The target is a PaaI family thioesterase from the Bacteroidota/Chlorobiota group.

Target sequence: MHNSIKILEQESEELSATLSRDVQYPPNCFQAMNGTFLQYESRSSLTASFPVSRETLNPMQKMQGGFIAAAFDNTFGPLSYLAARGLCVTLDLHTQFVRAIDVGDELTIVAKVASRGPNTMYLTGEARNKKGKLIAACSANILVVKP

Starting binder: SEREEVLRLLKRVLELLRKLAEEIDPAVLAELVREVSALVRAVRAYLGDDYSEPYSELFGYIASGLATSNEDEQRKAYAKAAVYAEKAIEEVKS

Folding the sequences together gives this model.
């Protein structure tokens, strides 16, 4: 087991306790996309991967852009909650698509906290295929919900 | 100037919050989210990451309103946000 994933798990449990309510780890939406957490830098970056399955294909047999954007948001969500030590809402999600990705490939997303204020965040991310080619880039403005 | 842009956006956000405090209207809510996104960027450019309490409370109450589906809770959150929008405007003008 990767040591950074143990830290991710510990911080997720702490967050649930702090909020006095169940915060799912991993979230249902993350599991629905068959996501896997690969690496975590405490409160600053999160890496996850998502297989490209037949259910996500457009008519051209490439992963639909909307599912690529969802993979970003499924990585941004957990990172934002941990970095904020609280729940967050997404104000916007801006995705730039660069290269198509085929069924059977793996979409790997590296998300980072690029900037933050007391209760705002700006997240950035890059999605790459198995060969390391850039598939898409994404950014999001996040607000932290008051406790 | 960045100060003038922040002031313009705060006044627009205040207007939208006052409407939402009375009645949740999806079109007004969509406008609010667009203007808040612009405001966050403008505040970051003007004040950096260390913006003052009126801004953080404003953003926090907006986030609270966005995070619930209960319309009474939403209206109360947006009414509180409006108070802090007013305080932020006063701070910018001083």
């Amino acid at each position: 087991m990767h040591n950074s994933i143990k830290i991710l798990e510990q911080e997720s449990e702490e967050l649930s306790a702090t909020l006095s309510r169940d915060v799912q780890y991993p979230p249902n939406c993350f599991q629905a996309m068959n996501g896997t957490f690969l690496q975590y830098e405490s409160r600053s970056s999160l890496t996850a991967s998502f297989p490209v399955s037949r259910e996500t294909l457009n008519p051209m047999q490439k992963m639909q852009g909307g599912f690529i954007a969802a993979a970003f948001d499924n990585t941004f969500g957990p990172l934002s909650y941990l970095a904020a030590r609280g729940l967050c809402v997404t104000l916007d999600l801006h995705t730039q698509f660069v290269r198509a990705i085929d069924v059977g490939d793996e979409l790997t997303i590296v998300a980072k906290v690029a900037s933050r204020g007391p209760n705002t965040m700006y997240l950035t991310g890059e999605a790459r295929n198995k060969k390391g080619k850039l598939i898409a880039a994404c950014s999001a403005n996040i607000l932290v919900v008051k406790p | 100037s960045e100060r003038e842009e922040v002031l313009r956006l705060l006044k627009r956000v205040l207007e939208l919050l006052r409407k939402l405090a009375e009645e949740i209207d999806p079109a007004v809510l969509a406008e609010l989210v667009r203007e808040v996104s612009a405001l966050v960027r403008a505040v970051r450019a003007y004040l950096g990451d260390d913006y003052s309490e009126p801004y953080s409370e404003l953003f926090g109450y907006i986030a609270s309103g966005l995070a619930t589906s209960n319309e009474d809770e939403q209206r109360k959150a947006y009414a509180k946000a409006a108070v802090y929008a007013e305080k932020a405007i006063e701070e910018v003008k001083s």

Every structure and change in binding described here is a computer prediction, not a measurement.

Candidate 1 makes the replacements V33M, V40I and S56D in the starting binder, the initial baseline. V33 rests against the target's L91, V40 against its T120, and the backbone of S56 hydrogen bonds to its N119. The modelled interaction gets weaker. No reliable pose emerges, so the loss cannot be traced to any one replacement.

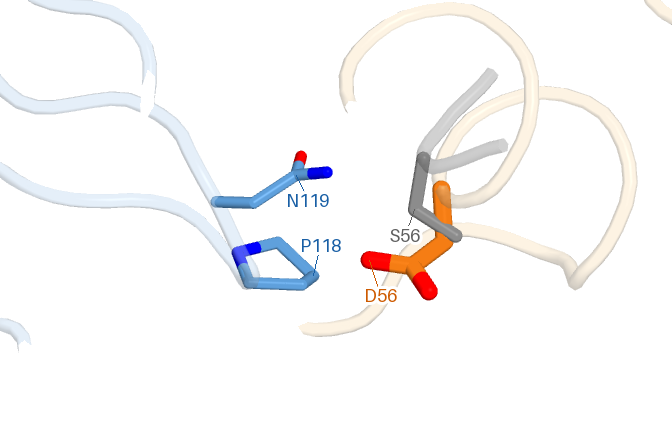
S56D, overlaid on the baseline pose near target P118 and N119, with the old side chain gray, the new one orange and target residues blue. These views use one predicted model apiece and draw its polar contacts as dashes; only those that persist from model to model count as bonds in the text.

Candidate 2 combines S37D and Y51F. S37 hydrogen bonds to target D92, while Y51 lies against target G117 and P118 and hydrogen bonds to N119 and T120. Predicted affinity is lower, and the binder's placement is uncertain. Putting an acid beside D92 could be costly, as could removing the tyrosine hydroxyl.

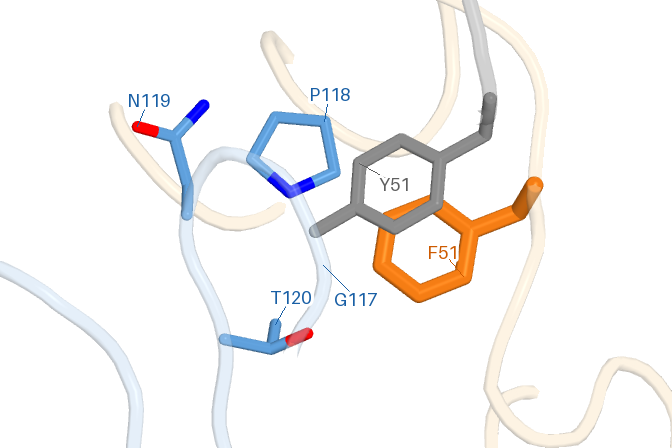
Y51F beside target G117, P118, N119 and T120.

Candidate 3 tries D49E, lengthening a loop residue that leans on target R116. It is predicted to be harmful in this background. The charge is unchanged, and there is no trustworthy pose to explain the result.

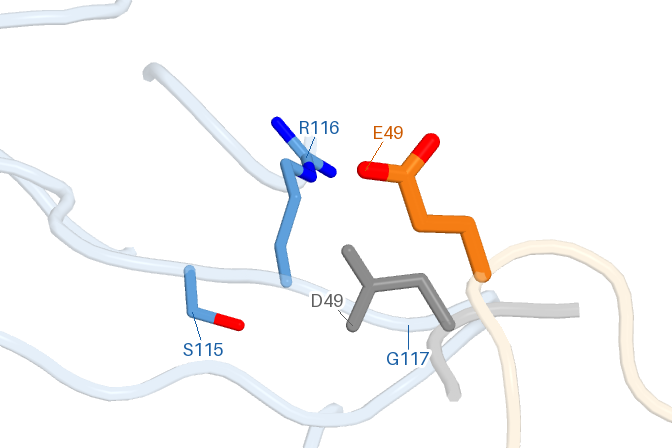
D49E, overlaid on the baseline pose near target S115, R116 and G117.

Candidate 4 carries R41Y, I62Y and A67V. R41 forms a salt bridge with target D92, I62 contacts target L143, and A67 meets target V145. The set is predicted to weaken binding. With the pose unresolved, crowding by the larger side chains at 62 and 67 is only a guess.

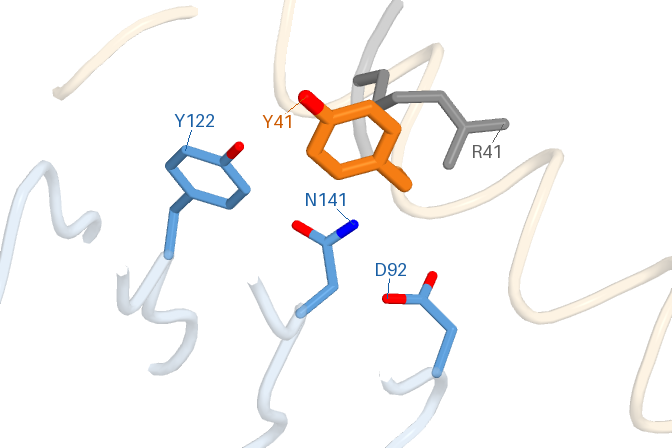
R41Y, overlaid on the baseline pose near target D92, Y122 and N141.

Candidate 5 pairs V33Q with A63E. V33 touches target L91, and A63, in helix 3, sits against target L143 and V145. The result is a predicted loss, with no dependable pose. Both replacements bring larger, polar groups to hydrophobic surfaces, which may suit them poorly.

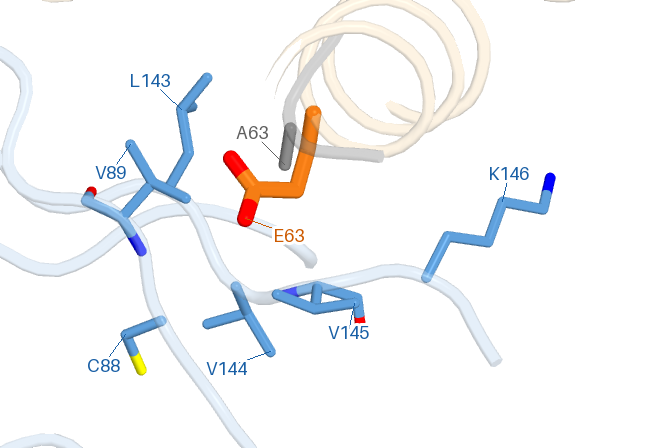
A63E among target C88, V89 and L143 through K146.

Candidate 6 is R41E, reversing the charge of the residue paired with target D92. Predicted affinity falls, and the model cannot place the binder with confidence. The salt bridge may matter in this baseline's arrangement.

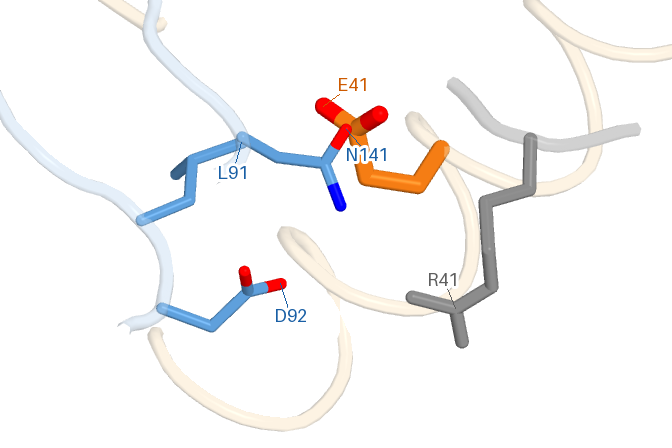
R41E, overlaid on the baseline pose near target L91, D92 and N141.

Candidate 7 uses D49T at the loop contact with target R116. The modelled interaction weakens, again without a settled pose. Losing a negative charge near arginine might contribute, but cannot be the whole story, since glutamate here also gives a predicted loss.

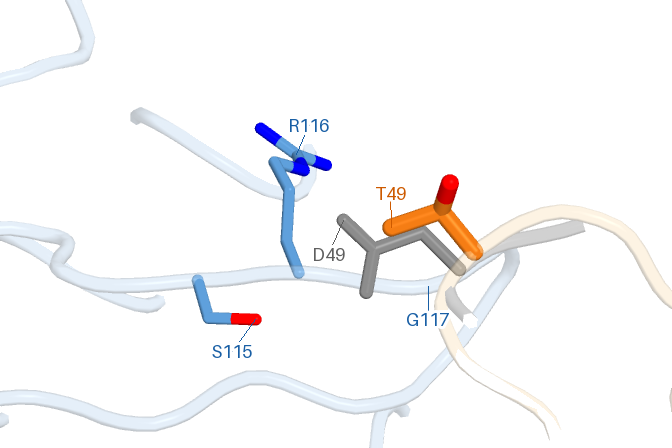
D49T, overlaid on the baseline pose near target S115, R116 and G117.

Candidate 8 introduces A63R where alanine meets target L143 and V145. It is predicted to be harmful, and no clear pose forms. Candidate 5 put the opposite charge here, so bulk or charge of either sign may be unwelcome.

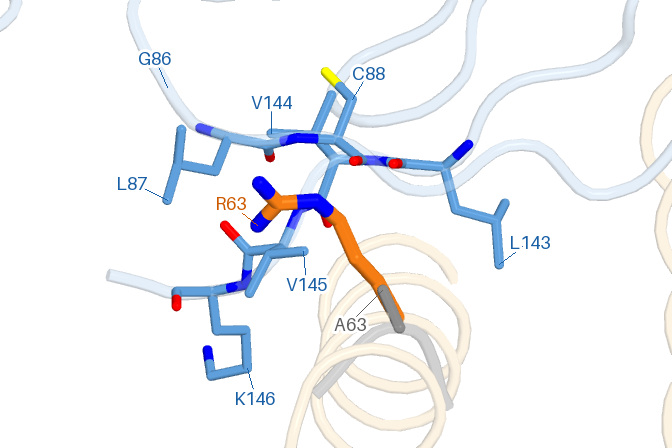
A63R near target G86 through C88 and L143 through K146.

Candidate 9 makes A63G, removing the methyl group that faces target L143 and V145. This is predicted to strengthen binding, and it becomes the baseline. G63 only grazes target V89, L143 and V145, but contacts shift elsewhere. Binder S64 now hydrogen bonds to the backbone of target K146, and binder S56 settles against target P118. Y51 gains a hydrogen bond to the P118 backbone and loses one to N119, while the salt bridge from R41 to target D92 disappears. Glycine usually costs a helix some stability, but here it may let helix 3 sit closer to the target, which would also fit the results with larger residues.

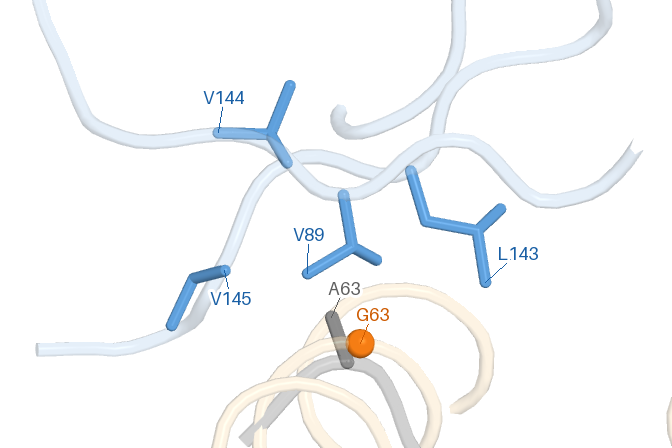
A63G facing target V89, L143, V144 and V145.

Candidate 10 brings together R44Q, D49T and A67M. In the new baseline, R44 hydrogen bonds to target S115 and N141, D49 hydrogen bonds to S115 and leans on R116, and A67 touches target V145. Predicted affinity is lower. M67 spreads across target L87, C88, V89 and V145, but Q44 merely brushes T120, and T49 hardly reaches R116 through P118. The lost hydrogen bonds probably outweigh any benefit from the added packing.

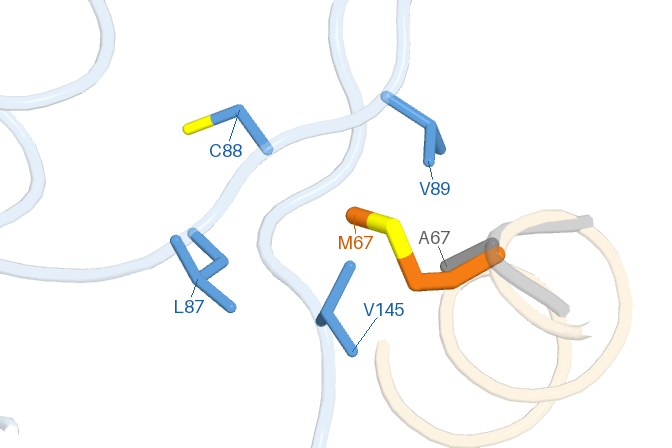
A67M against target L87, C88, V89 and V145.

Candidate 11 tests R41Y with D49S. R41 now makes only glancing contact with target N141, and D49 engages target S115 and R116. The pair is predicted to be harmless but no real help, so the baseline stays. Y41 lies against target Y122 and N141, and S49 hydrogen bonds to the backbone of R116. These contacts may roughly replace those given up, suggesting that a charge at 49 is not essential.

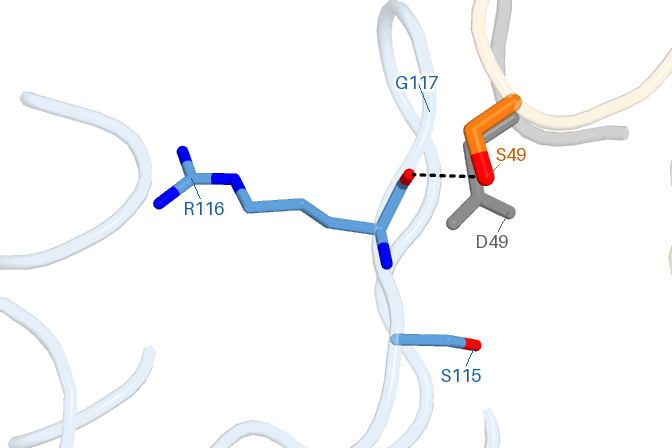
D49S near target S115, R116 and G117.

Candidate 12 combines D49E and Y61N. D49 hydrogen bonds to target S115 and touches R116, and Y61 rests on target K146. The modelled interaction gets stronger, and both replacements are carried forward. E49 keeps the hydrogen bond and lies against both S115 and R116, whereas N61 has little contact with K146. Binder F59 picks up packing against target L143, and R44 lets go of S115. Glutamate's extra reach may suit the arrangement that follows A63G, unlike that in candidate 3, but its share cannot be separated from that of Y61N.

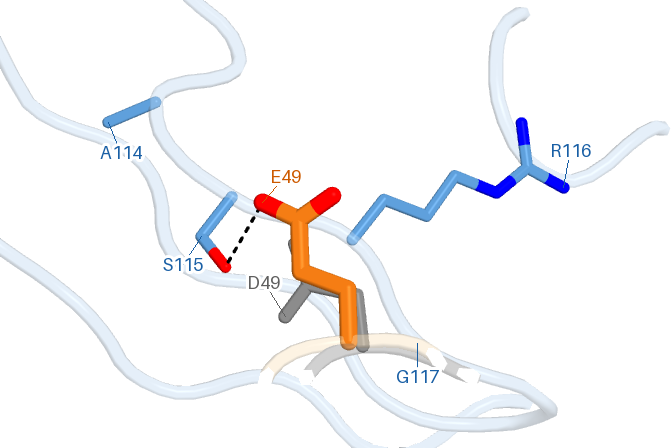
D49E alongside target A114, S115, R116 and G117.

Candidate 13 makes R44G and E49D. R44 lies against target Y122 and hydrogen bonds to N141, while E49 holds target S115 and R116. The outcome is a large predicted loss. G44 has no lasting contact, and D49 only skims target R116 through P118. Y51 also loses its hydrogen bond to the P118 backbone, and F59 comes away from target L143. Since earlier baselines accommodate D49, removing the arginine is the likelier cause, although it is not tested alone.

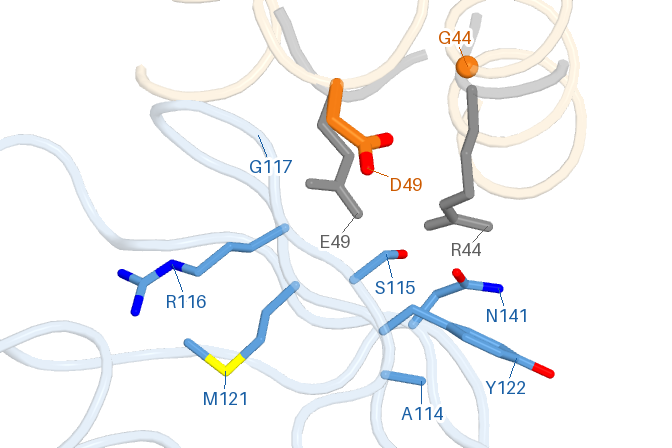
E49D and R44G near target A114 through G117, M121, Y122 and N141.

Candidate 14 carries L17S, R41E and I62L. L17, in helix 1, makes no lasting contact with the target, R41 grazes target N141, and I62 sits against target L143. Together they are predicted to be helpful, and this becomes the baseline. E41 hydrogen bonds to N141 despite lying near the like charge of target D92. S17 stays clear of the target, and L62 only brushes L143. Unlike in candidate 6, there is no salt bridge left to lose, so the new hydrogen bond may be a net benefit, though no single replacement can be credited.

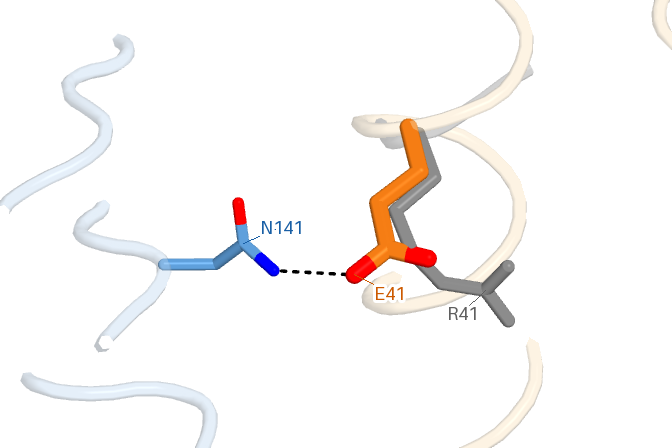
R41E beside target N141.

Candidate 15 pairs N70D, in a loop, with D72E, in helix 4. Neither original residue has a steady contact with the target. Predicted affinity is about the same, and the baseline is kept. The new residues also stay off the interface, which probably explains why the added charge matters little.

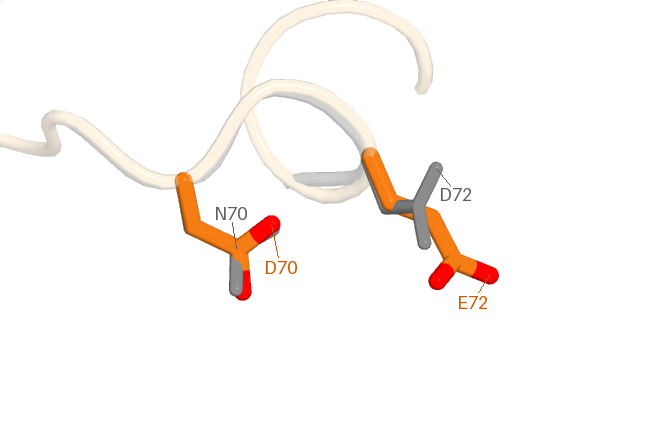
N70D and D72E, with no target residue close enough to draw.

Candidate 16 tries D72E by itself, at a position away from the target. Modelled binding is essentially unchanged, and the replacement is not kept. E72 likewise finds no partner, as expected for a conservative swap outside the interface.

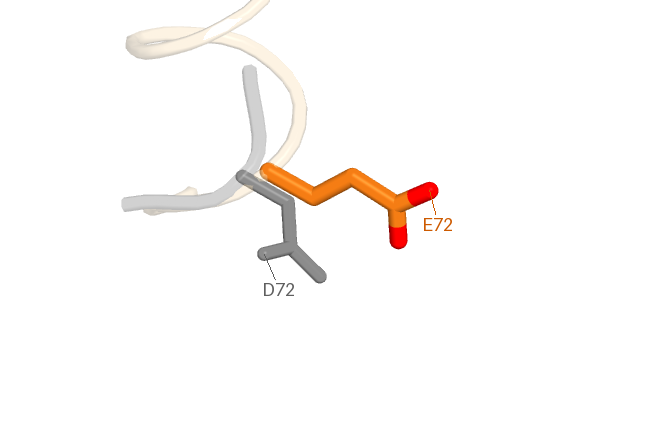
D72E, with no target residue close enough to draw.

The best design is candidate 14, which differs from the start by L17S, R41E, D49E, Y61N, I62L and A63G. Its predicted binding is far stronger than the starting binder's, and its interface is modelled with confidence.

Final binder: SEREEVLRLLKRVLELSRKLAEEIDPAVLAELVREVSALVEAVRAYLGEDYSEPYSELFGNLGSGLATSNEDEQRKAYAKAAVYAEKAIEEVKS

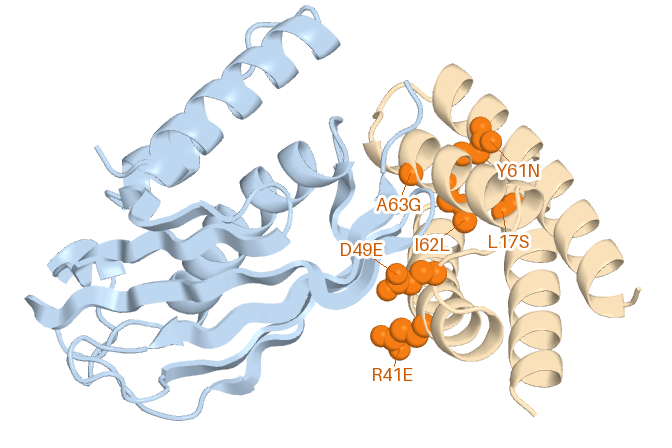
The final complex, with the target pale blue, the binder pale orange and side chains that differ from the start as orange spheres.

The predictions favor a binder that covers this target's strands with hydrophobic side chains: V36 on target L91, V40 and F59 on T120, F59 on L143, L66 on V89 and A67 on V145. Position 63 does best as glycine, apparently leaving room for a close approach.

Around that core, they favor polar groups with enough reach. Arginine at 44 meets target Y122 and N141, glutamate at 49 meets S115 and R116, and tyrosine at 51 hydrogen bonds to the P118 backbone and T120. Binder S37 pairs with target D92, S56 with P118 and N119, and E57 and S64 with K146, though these contacts are not tested individually. Glutamate at 41 can bond to target N141, but it and E49 appear in predicted gains only after A63G, and alongside other replacements.

The predictions argue against large, charged residues at 63 and, less directly, against shortening R44 or combining an acid at 37 with loss of the Y51 hydroxyl. The acidic replacements at 70 and 72, away from the interface, offer no predicted benefit.